Scientist: The target is SoxR, a redox-sensitive transcriptional activator of the MerR family from Bradyrhizobium: MELPNRSRMNLAGQYACPEWTWPADELIHIREMSERTSVPASALRYYEKLGLITSERETRESQRRYSKSTFYKIILITLAQSAGFNLDEIAEQLRNLPDIHPLPPKVWGPLHKIWERRIDQRVAELRQLKINLRRCTREASR

The starting nanobody, numbered sequentially along its chain, is: QVQLQESGGGLVQAGGSLRLSCAASGSLDSIYADGWYRQAPGKQREFVAISFGRFTDYAGSVKGRFTISRDNAKNTVYLQMNSLEPEDTAVYYCNVFDARDDYWGQGTQVTVSA

A model of the two together, with the target as the first chain:
Amino acid sequence: MELPNRSRMNLAGQYACPEWTWPADELIHIREMSERTSVPASALRYYEKLGLITSERETRESQRRYSKSTFYKIILITLAQSAGFNLDEIAEQLRNLPDIHPLPPKVWGPLHKIWERRIDQRVAELRQLKINLRRCTREASR
Amino acid sequence: QVQLQESGGGLVQAGGSLRLSCAASGSLDSIYADGWYRQAPGKQREFVAISFGRFTDYAGSVKGRFTISRDNAKNTVYLQMNSLEPEDTAVYYCNVFDARDDYWGQGTQVTVSA
């Protein structure tokens, strides 16, 4: 029996894009949203406080419900944070998108380009870190 | 129908400057993002610059020399190119986004002689 590789499993889950599996117009509750996106419910409430996402409630006492578009917005927020953007930057980027729903696929193009370029910068930085580490361990062996 | 017309290209000596313009005609909604790309002979089209809200970004080879800007009142985008080098020789294309789609210009030739 082999034990699972925890490092490999963590990386796959951290960068996943889970699919919406409910009917397109269904609303889901905060617990399901949290489980499917792997975002804690407290973080989801904080995103709503910041205006990054919205929920639907009939009364103040009703549970929050979320749409398919909010599901993918939450996933995009987590991916952008993983790319190195803070929540203020992410909020501005999302506000710059046209207020039309659903967004046509090509309209996402500028955001994808900006995120890809930040990721490429981080890759370059990590490559330099590998070079520096190798140099420093050589010096330490002297 | 939206059409983009690039202008301002041409022949310039190394060290010189050019300003490219990309003017939209037709029923374009407000521009929310714009970019410039270029293609040298025998090469793939490559990224030059992008503007998206307050965010701008540039290819490393042009950073500090090129500046992207936009005039929303005229539905026109610009690329100011300074300190031009022979390696900047290419056909330059603008790419503009409104709420419905993206649009591409036909390209304008920039030639930088040594």
């Amino acid at each position: 029996m082999e034990l699972p590789n925890r490092s490999r499993m963590n990386l796959a889950g951290q960068y996943a894009c889970p699919e919406w599996t409910w009917p397109a117009d269904e609303l889901i509750h905060i617990r399901e949203m949290s489980e499917r996106t792997s975002v804690p419910a407290s973080a989801l409430r904080y995103y709503e406080k910041l205006g990054l996402i919205t929920s639907e409630r009939e009364t103040r006492e009703s549970q929050r419900r979320y749409s398919k578009s909010t599901f993918y917005k939450i996933i995009l927020i987590t991916l952008a944070q993983s790319a190195g953007f803070n929540l203020d930057e992410i909020a501005e980027q999302l506000r710059n998108l046209p207020d039309i729903h659903p967004l046509p696929p090509k309209v996402w193009g500028p955001l994808h380009k900006i995120w890809e370029r930040r990721i490429d910068q981080r890759v370059a930085e990590l490559r330099q870190l590998k070079i520096n580490l190798r140099r420093c361990t050589r010096e330490a062996s002297r | 129908q939206v059409q983009l017309q690039e202008s301002g290209g041409g022949l310039v000596q190394a060290g010189g400057s050019l300003r490219l313009s990309c003017a939209a005609s037709g029923s374009l909604d407000s521009i929310y993002a714009d970019g410039w790309y270029r293609q040298a002979p025998g090469k793939q089209r490559e990224f030059v610059a992008i503007s998206f809200g307050r965010f701008t970004d540039y290819a490393g080879s042009v950073k500090g020399r090129f500046t992207i800007s936009r005039d929303n009142a005229k539905n026109t985008v610009y690329l100011q190119m300074n300190s031009l080098e022979p390696e900047d020789t290419a056909v330059y294309y603008c790419n503009v986004f409104d709420a419905r789609d993206d649009y591409w210009g036909q390209g304008t030739q920039v030639t930088v002689s040594a």

Colleague: Every structure and binding effect here is predicted by computation rather than measured in a laboratory.

Scientist: The first round is Arg54Leu, in the binder's CDR2. The arginine lies against target Glu92 and forms a salt bridge with it. What happens?

Colleague: By the model, binding is about as likely as before, so the starting design remains the template, our running best. Leucine still touches Glu92, and its backbone makes a hydrogen bond there, which may offset the lost salt bridge.

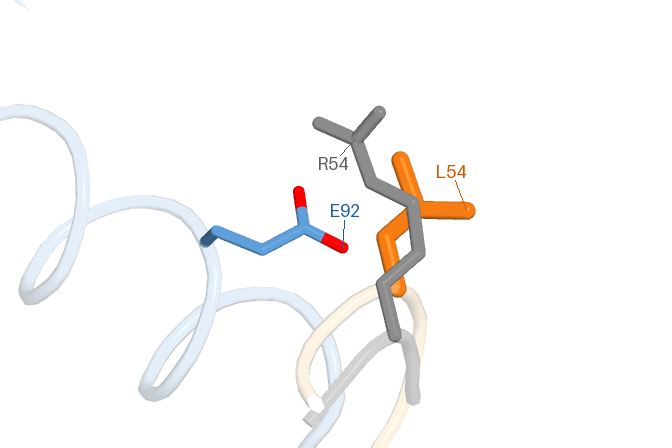
Arg54Leu beside target Glu92, with the old side chain gray, the new one orange and target residues blue. The close-ups each come from a single predicted structure, whose polar contacts are dashed; the text follows the consensus of the predictions, so the two can differ.

Scientist: What about Tyr32Asp in CDR1? The tyrosine touches target Pro98, Val107 and Pro110, and hydrogen-bonds to the Val107 backbone.

Colleague: That design is less likely to bind, by the model. Aspartate finds no steady partner, and the binder shifts position. A short, charged side chain probably cannot replace a ring against these nonpolar residues.

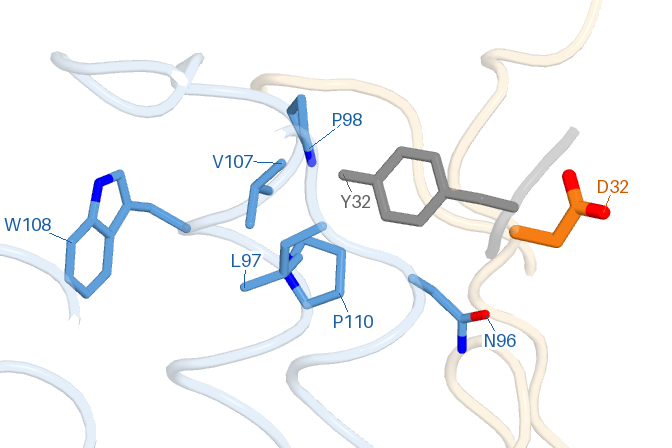
Tyr32Asp with nearby target residues, including Pro98, Val107 and Pro110.

Scientist: And Tyr32Asp/Arg54Gly, changing both that tyrosine and the arginine paired with target Glu92?

Colleague: The model makes binding far less likely and cannot place the binder reliably. Losing two contact points together may be too much, though glycine's effect alone is unknown.

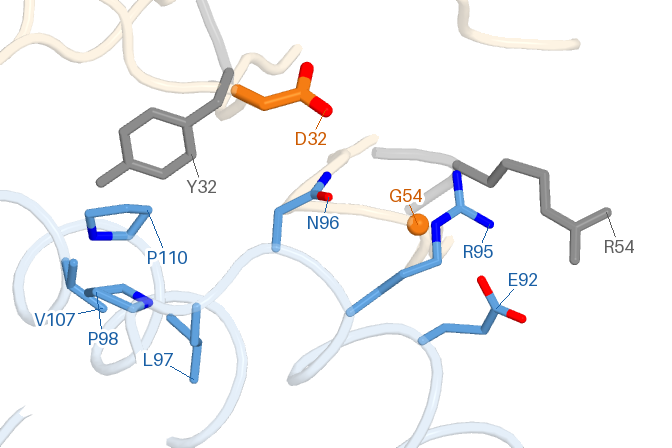
Tyr32Asp/Arg54Gly with target residues including Glu92, Pro98, Val107 and Pro110.

Scientist: Next is Ala33Phe in CDR1, where the alanine rests on target Pro110.

Colleague: This one is far less likely to bind, by the model, and no dependable complex emerges. The space that fits a methyl group is probably too tight for a ring.

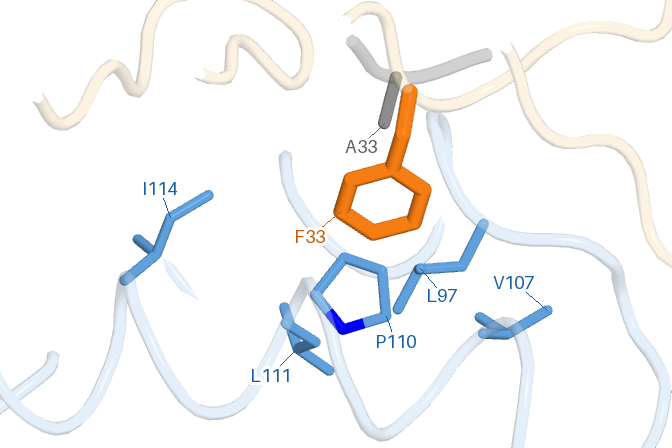
Ala33Phe among target Leu97, Val107, Pro110, Leu111 and Ile114.

Scientist: In CDR3, binder Asp102 forms a salt bridge with target Lys106. How does Asp102Pro fare?

Colleague: Binding becomes far less likely in the model, with no clear docking position. Proline removes the charge and restricts the backbone, and either could be responsible.

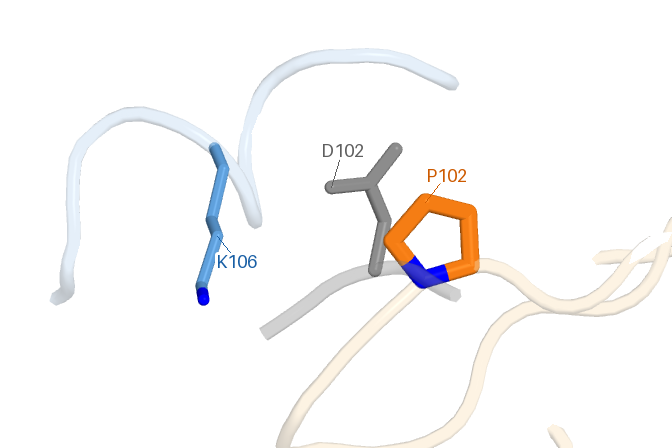
Asp102Pro near target Lys106.

Scientist: Then comes Gly53Phe/Ala99Pro. Gly53 in CDR2 just grazes target Asn96, while Ala99 in CDR3 touches target Pro98 and Ile100.

Colleague: The pair is more likely to bind, by the model, and becomes the template. Phe53 lies against target Asn96 and Leu97, while Pro99 only brushes target Lys106. Binder Arg54 gains a backbone-to-backbone hydrogen bond with target Glu92. Binder Tyr32 leaves target Pro98 and Pro110 and hydrogen-bonds to the Lys106 backbone. The new ring plausibly covers surface that glycine leaves bare, but this round cannot separate the two mutations.

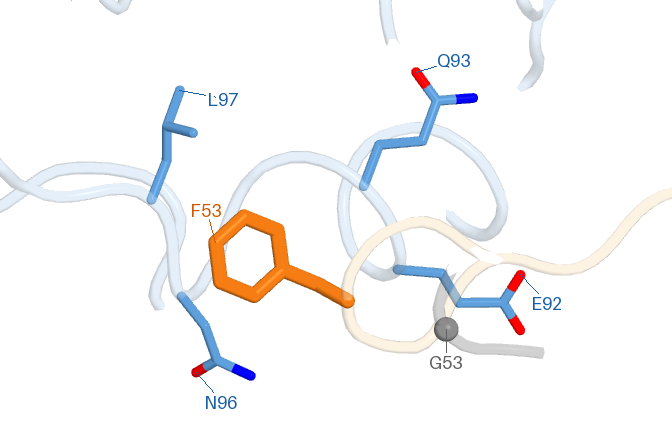
Gly53Phe with target Glu92, Gln93, Asn96 and Leu97.

Scientist: What does Asp57Leu/Asn95Leu do to that template? Asp57 in CDR2 has a salt bridge to target Arg117, and Asn95 in CDR3 has no lasting target contact.

Colleague: It leaves the design far less likely to bind, by the model, and its placement uncertain. Losing the charge pair could explain that, but so could a change in how binder position 95 supports CDR3.

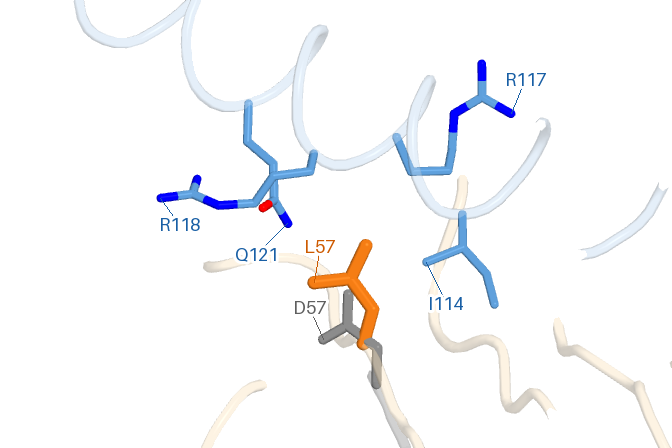
Asp57Leu with target Ile114, Arg117, Arg118 and Gln121.

Scientist: Pro99Ala restores the original CDR3 residue, where proline lightly touches target Lys106. Does it matter?

Colleague: The modelled likelihood of binding hardly moves, and the template keeps Pro99. Alanine makes the same glancing contact. This suggests that Gly53Phe supplies most of the earlier pair's gain.

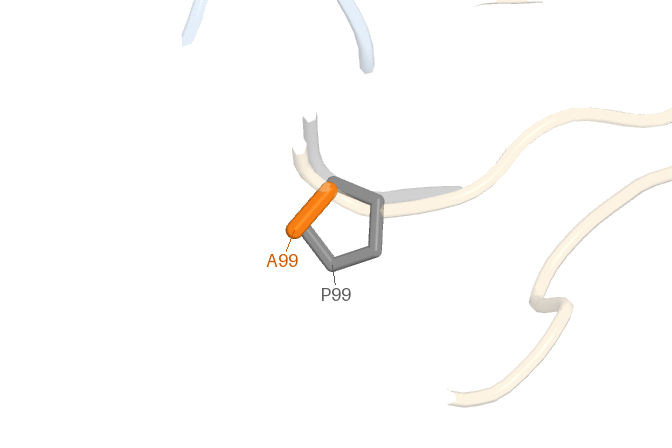
Pro99Ala, with no target residue close enough to be drawn.

Scientist: How about Arg54Lys? The arginine now touches target Glu92, shares a backbone hydrogen bond with it, and sits near the positive charge of target Arg95.

Colleague: It is about equally likely to bind, by the model, so arginine stays. Lysine keeps both Glu92 interactions. It avoids the close approach to Arg95 but is still positive, which may be why little changes.

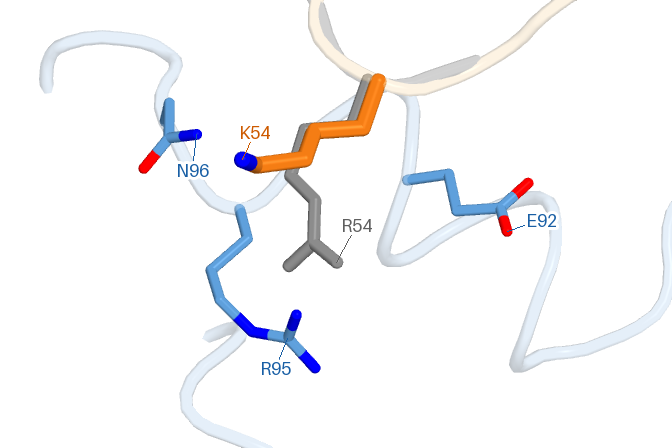
Arg54Lys with target Glu92, Arg95 and Asn96.

Scientist: Tyr32Asp comes up on this template too. Here the tyrosine touches target Val107 and hydrogen-bonds to the backbone of target Lys106.

Colleague: The model finds binding about as likely as with tyrosine, which the template retains. Aspartate again has no steady contact. However, binder Phe97 gains contacts with target Gly109 and Lys113, and binder Asp57 switches its salt bridge from target Arg117 to Arg118. Those adjustments may compensate.

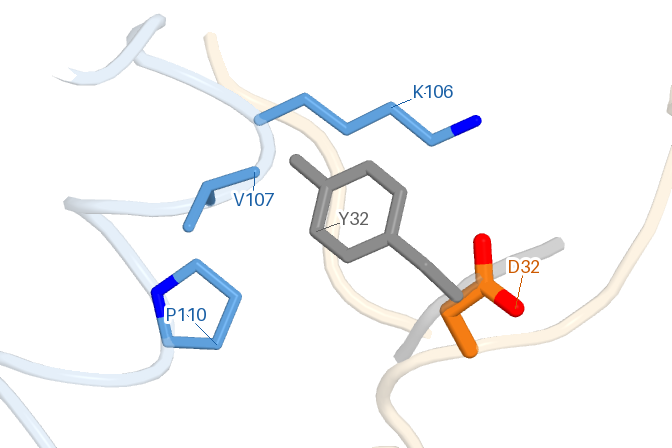
Tyr32Asp with target Lys106, Val107 and Pro110.

Scientist: In the template, Phe97 of CDR3 rests on target Pro110. What follows from Phe97Leu?

Colleague: A design less likely to bind, by the model. Leucine keeps Pro110 and adds target Lys113, but binder Tyr32 loses its hydrogen bond and binder Phe52 loses contact with target Val107. Other contacts form as well, so the cause is unclear.

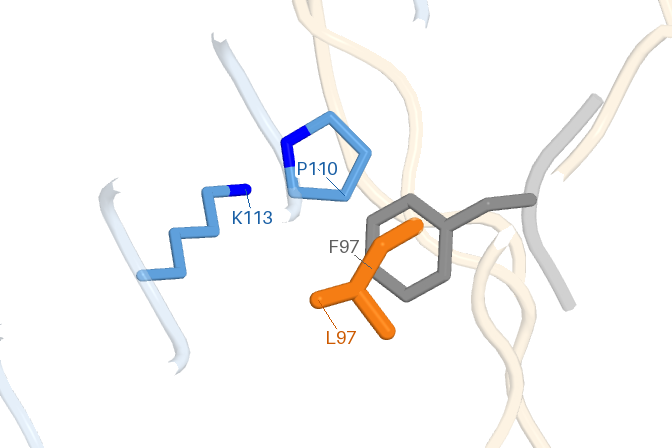
Phe97Leu with target Pro110 and Lys113, the old binder laid onto the new pose.

Scientist: And Phe52Asn? That CDR2 ring sits among target Gln93, Val107, Pro110, Leu111 and Ile114.

Colleague: By the model, binding is far less likely, and no trustworthy arrangement appears. The ring seems to anchor the binder in a mostly hydrophobic patch between helices, which a small, polar asparagine would fill poorly.

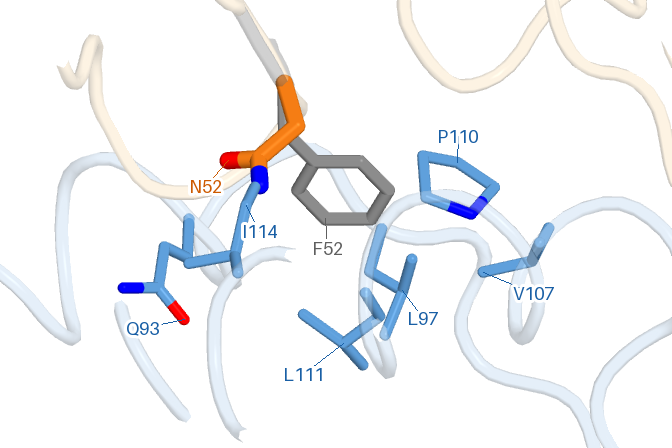
Phe52Asn laid onto the earlier design's pose, with target residues including Gln93, Val107, Pro110, Leu111 and Ile114.

Scientist: Now Arg54Leu is made on the current template, where arginine contacts target Glu92 and lies near target Arg95.

Colleague: The result is more likely to bind, by the model, and is the new template. Leucine preserves the packing and backbone hydrogen bond with Glu92, and binder Asp102 regains its salt bridge to target Lys106. In the starting design, this mutation costs a salt bridge. Here arginine has none to lose, so removing its charge may simply relieve repulsion from Arg95.

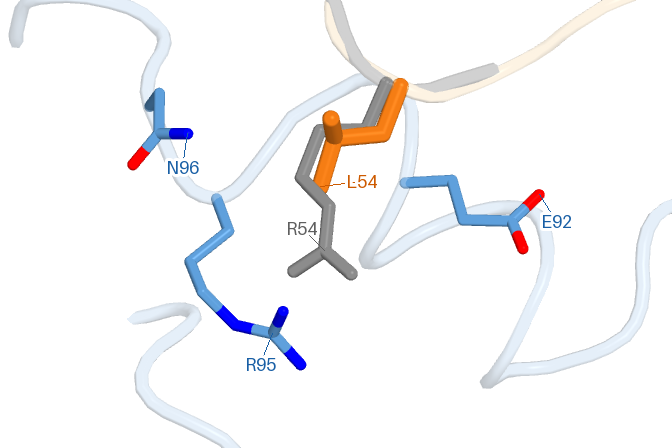
Arg54Leu with target Glu92, Arg95 and Asn96.

Scientist: What about Ile50Asp/Phe97Glu? Ile50 in CDR2 touches target Pro110 and Ile114, and binder Phe97 also meets Pro110.

Colleague: Together they make binding far less likely, by the model, with no convincing fit. Burying two carboxylates against nonpolar surface would be costly, although neither mutation can be blamed individually.

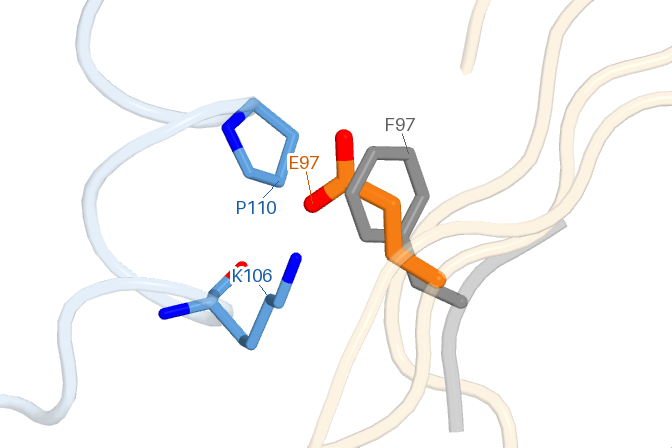
Phe97Glu with target Lys106 and Pro110, the variant laid onto the earlier design's pose.

Scientist: And Phe97Thr on its own, replacing the ring that rests on target Pro110?

Colleague: The model rates it more likely to bind, and Thr97 joins the template. Threonine touches both Pro110 and target Lys106. Binder Tyr32 trades its hydrogen bond for packing against target Pro104 and Lys106. A compact, uncharged residue may let these loops settle in a way that the larger phenylalanine and leucine do not.

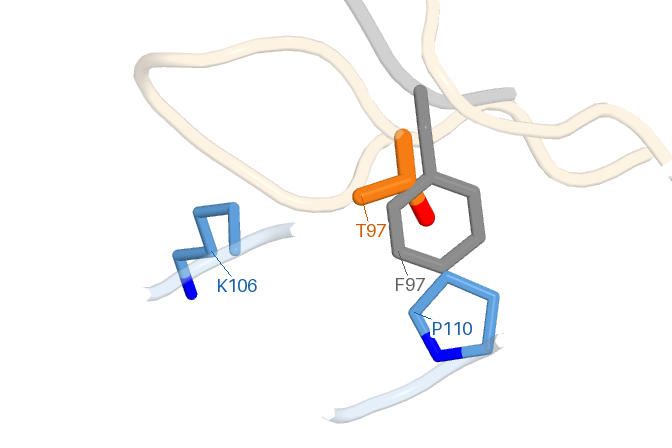
Phe97Thr with target Lys106 and Pro110.

Scientist: With binder Tyr32 now against target Pro104, Lys106 and Val107, what does Tyr32Asp do?

Colleague: That variant is far less likely to bind, by the model. Aspartate only skims target Pro110, and the binder shifts. Its Phe52 loses Val107, its Thr97 loses Lys106, and its Tyr58 backbone loses a hydrogen bond to target Arg117. New contacts elsewhere apparently cannot make up for this. The tyrosine's importance seems to depend on how the surrounding loops sit.

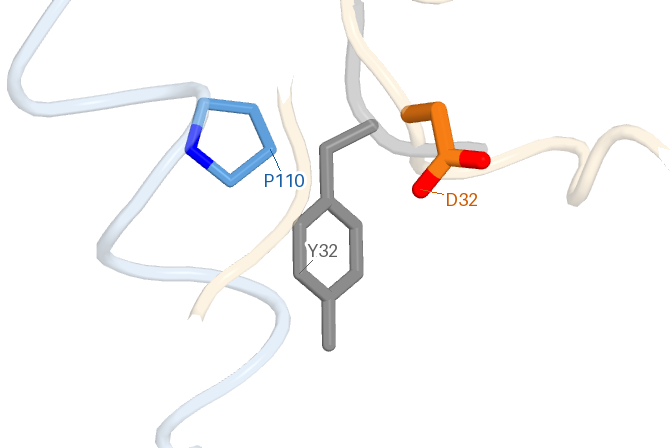
Tyr32Asp with target Pro110, the old binder laid onto the new pose.

Scientist: Which design comes out best overall?

Colleague: The one carrying Gly53Phe/Arg54Leu/Phe97Thr/Ala99Pro. By the model, it is far more likely to bind than the starting nanobody, and its interface is predicted with confidence. Its sequence is: QVQLQESGGGLVQAGGSLRLSCAASGSLDSIYADGWYRQAPGKQREFVAISFFLFTDYAGSVKGRFTISRDNAKNTVYLQMNSLEPEDTAVYYCNVTDPRDDYWGQGTQVTVSA

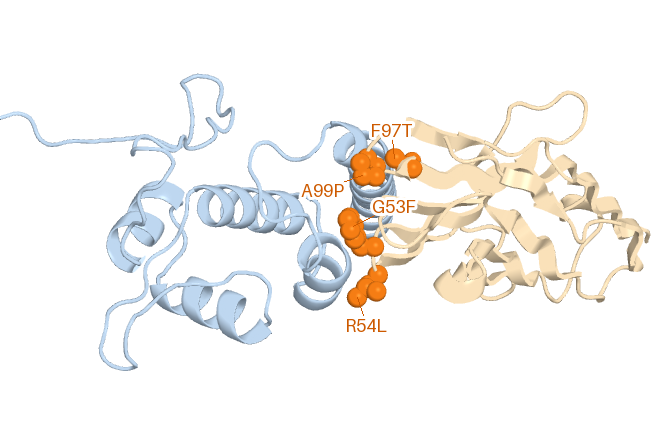
The whole final complex, with the target pale blue, the binder pale orange and the side chains that differ from the start as orange spheres.

Scientist: So what does this target want from a binder?

Colleague: The predictions favor a hydrophobic center built on CDR2. Binder Phe52 sits against target Val107, Pro110, Leu111 and Ile114, flanked by binder Ile50 and Phe55. An aromatic ring at binder position 53 covers target Asn96 and Leu97. With that in place, neutral leucine is preferred at 54, near target Arg95, while its backbone bonds to target Glu92.

Around target Pro110, they favor a small alanine at binder position 33 and a compact threonine at 97, with tyrosine at 32 reaching target Pro104, Lys106 and Val107. At the edges, binder Asp57 and Asp102 pair with target Arg117 and Lys106, respectively. Binder position 99 accepts alanine or proline.

They argue against bulk at binder position 33, a small polar residue at 52, leucine at 97 and proline at 102, and against the pairs Ile50Asp/Phe97Glu and Asp57Leu/Asn95Leu. Aspartate at 32 ranges from neutral to very damaging, so a mutation tolerated on one template needs checking again on the next.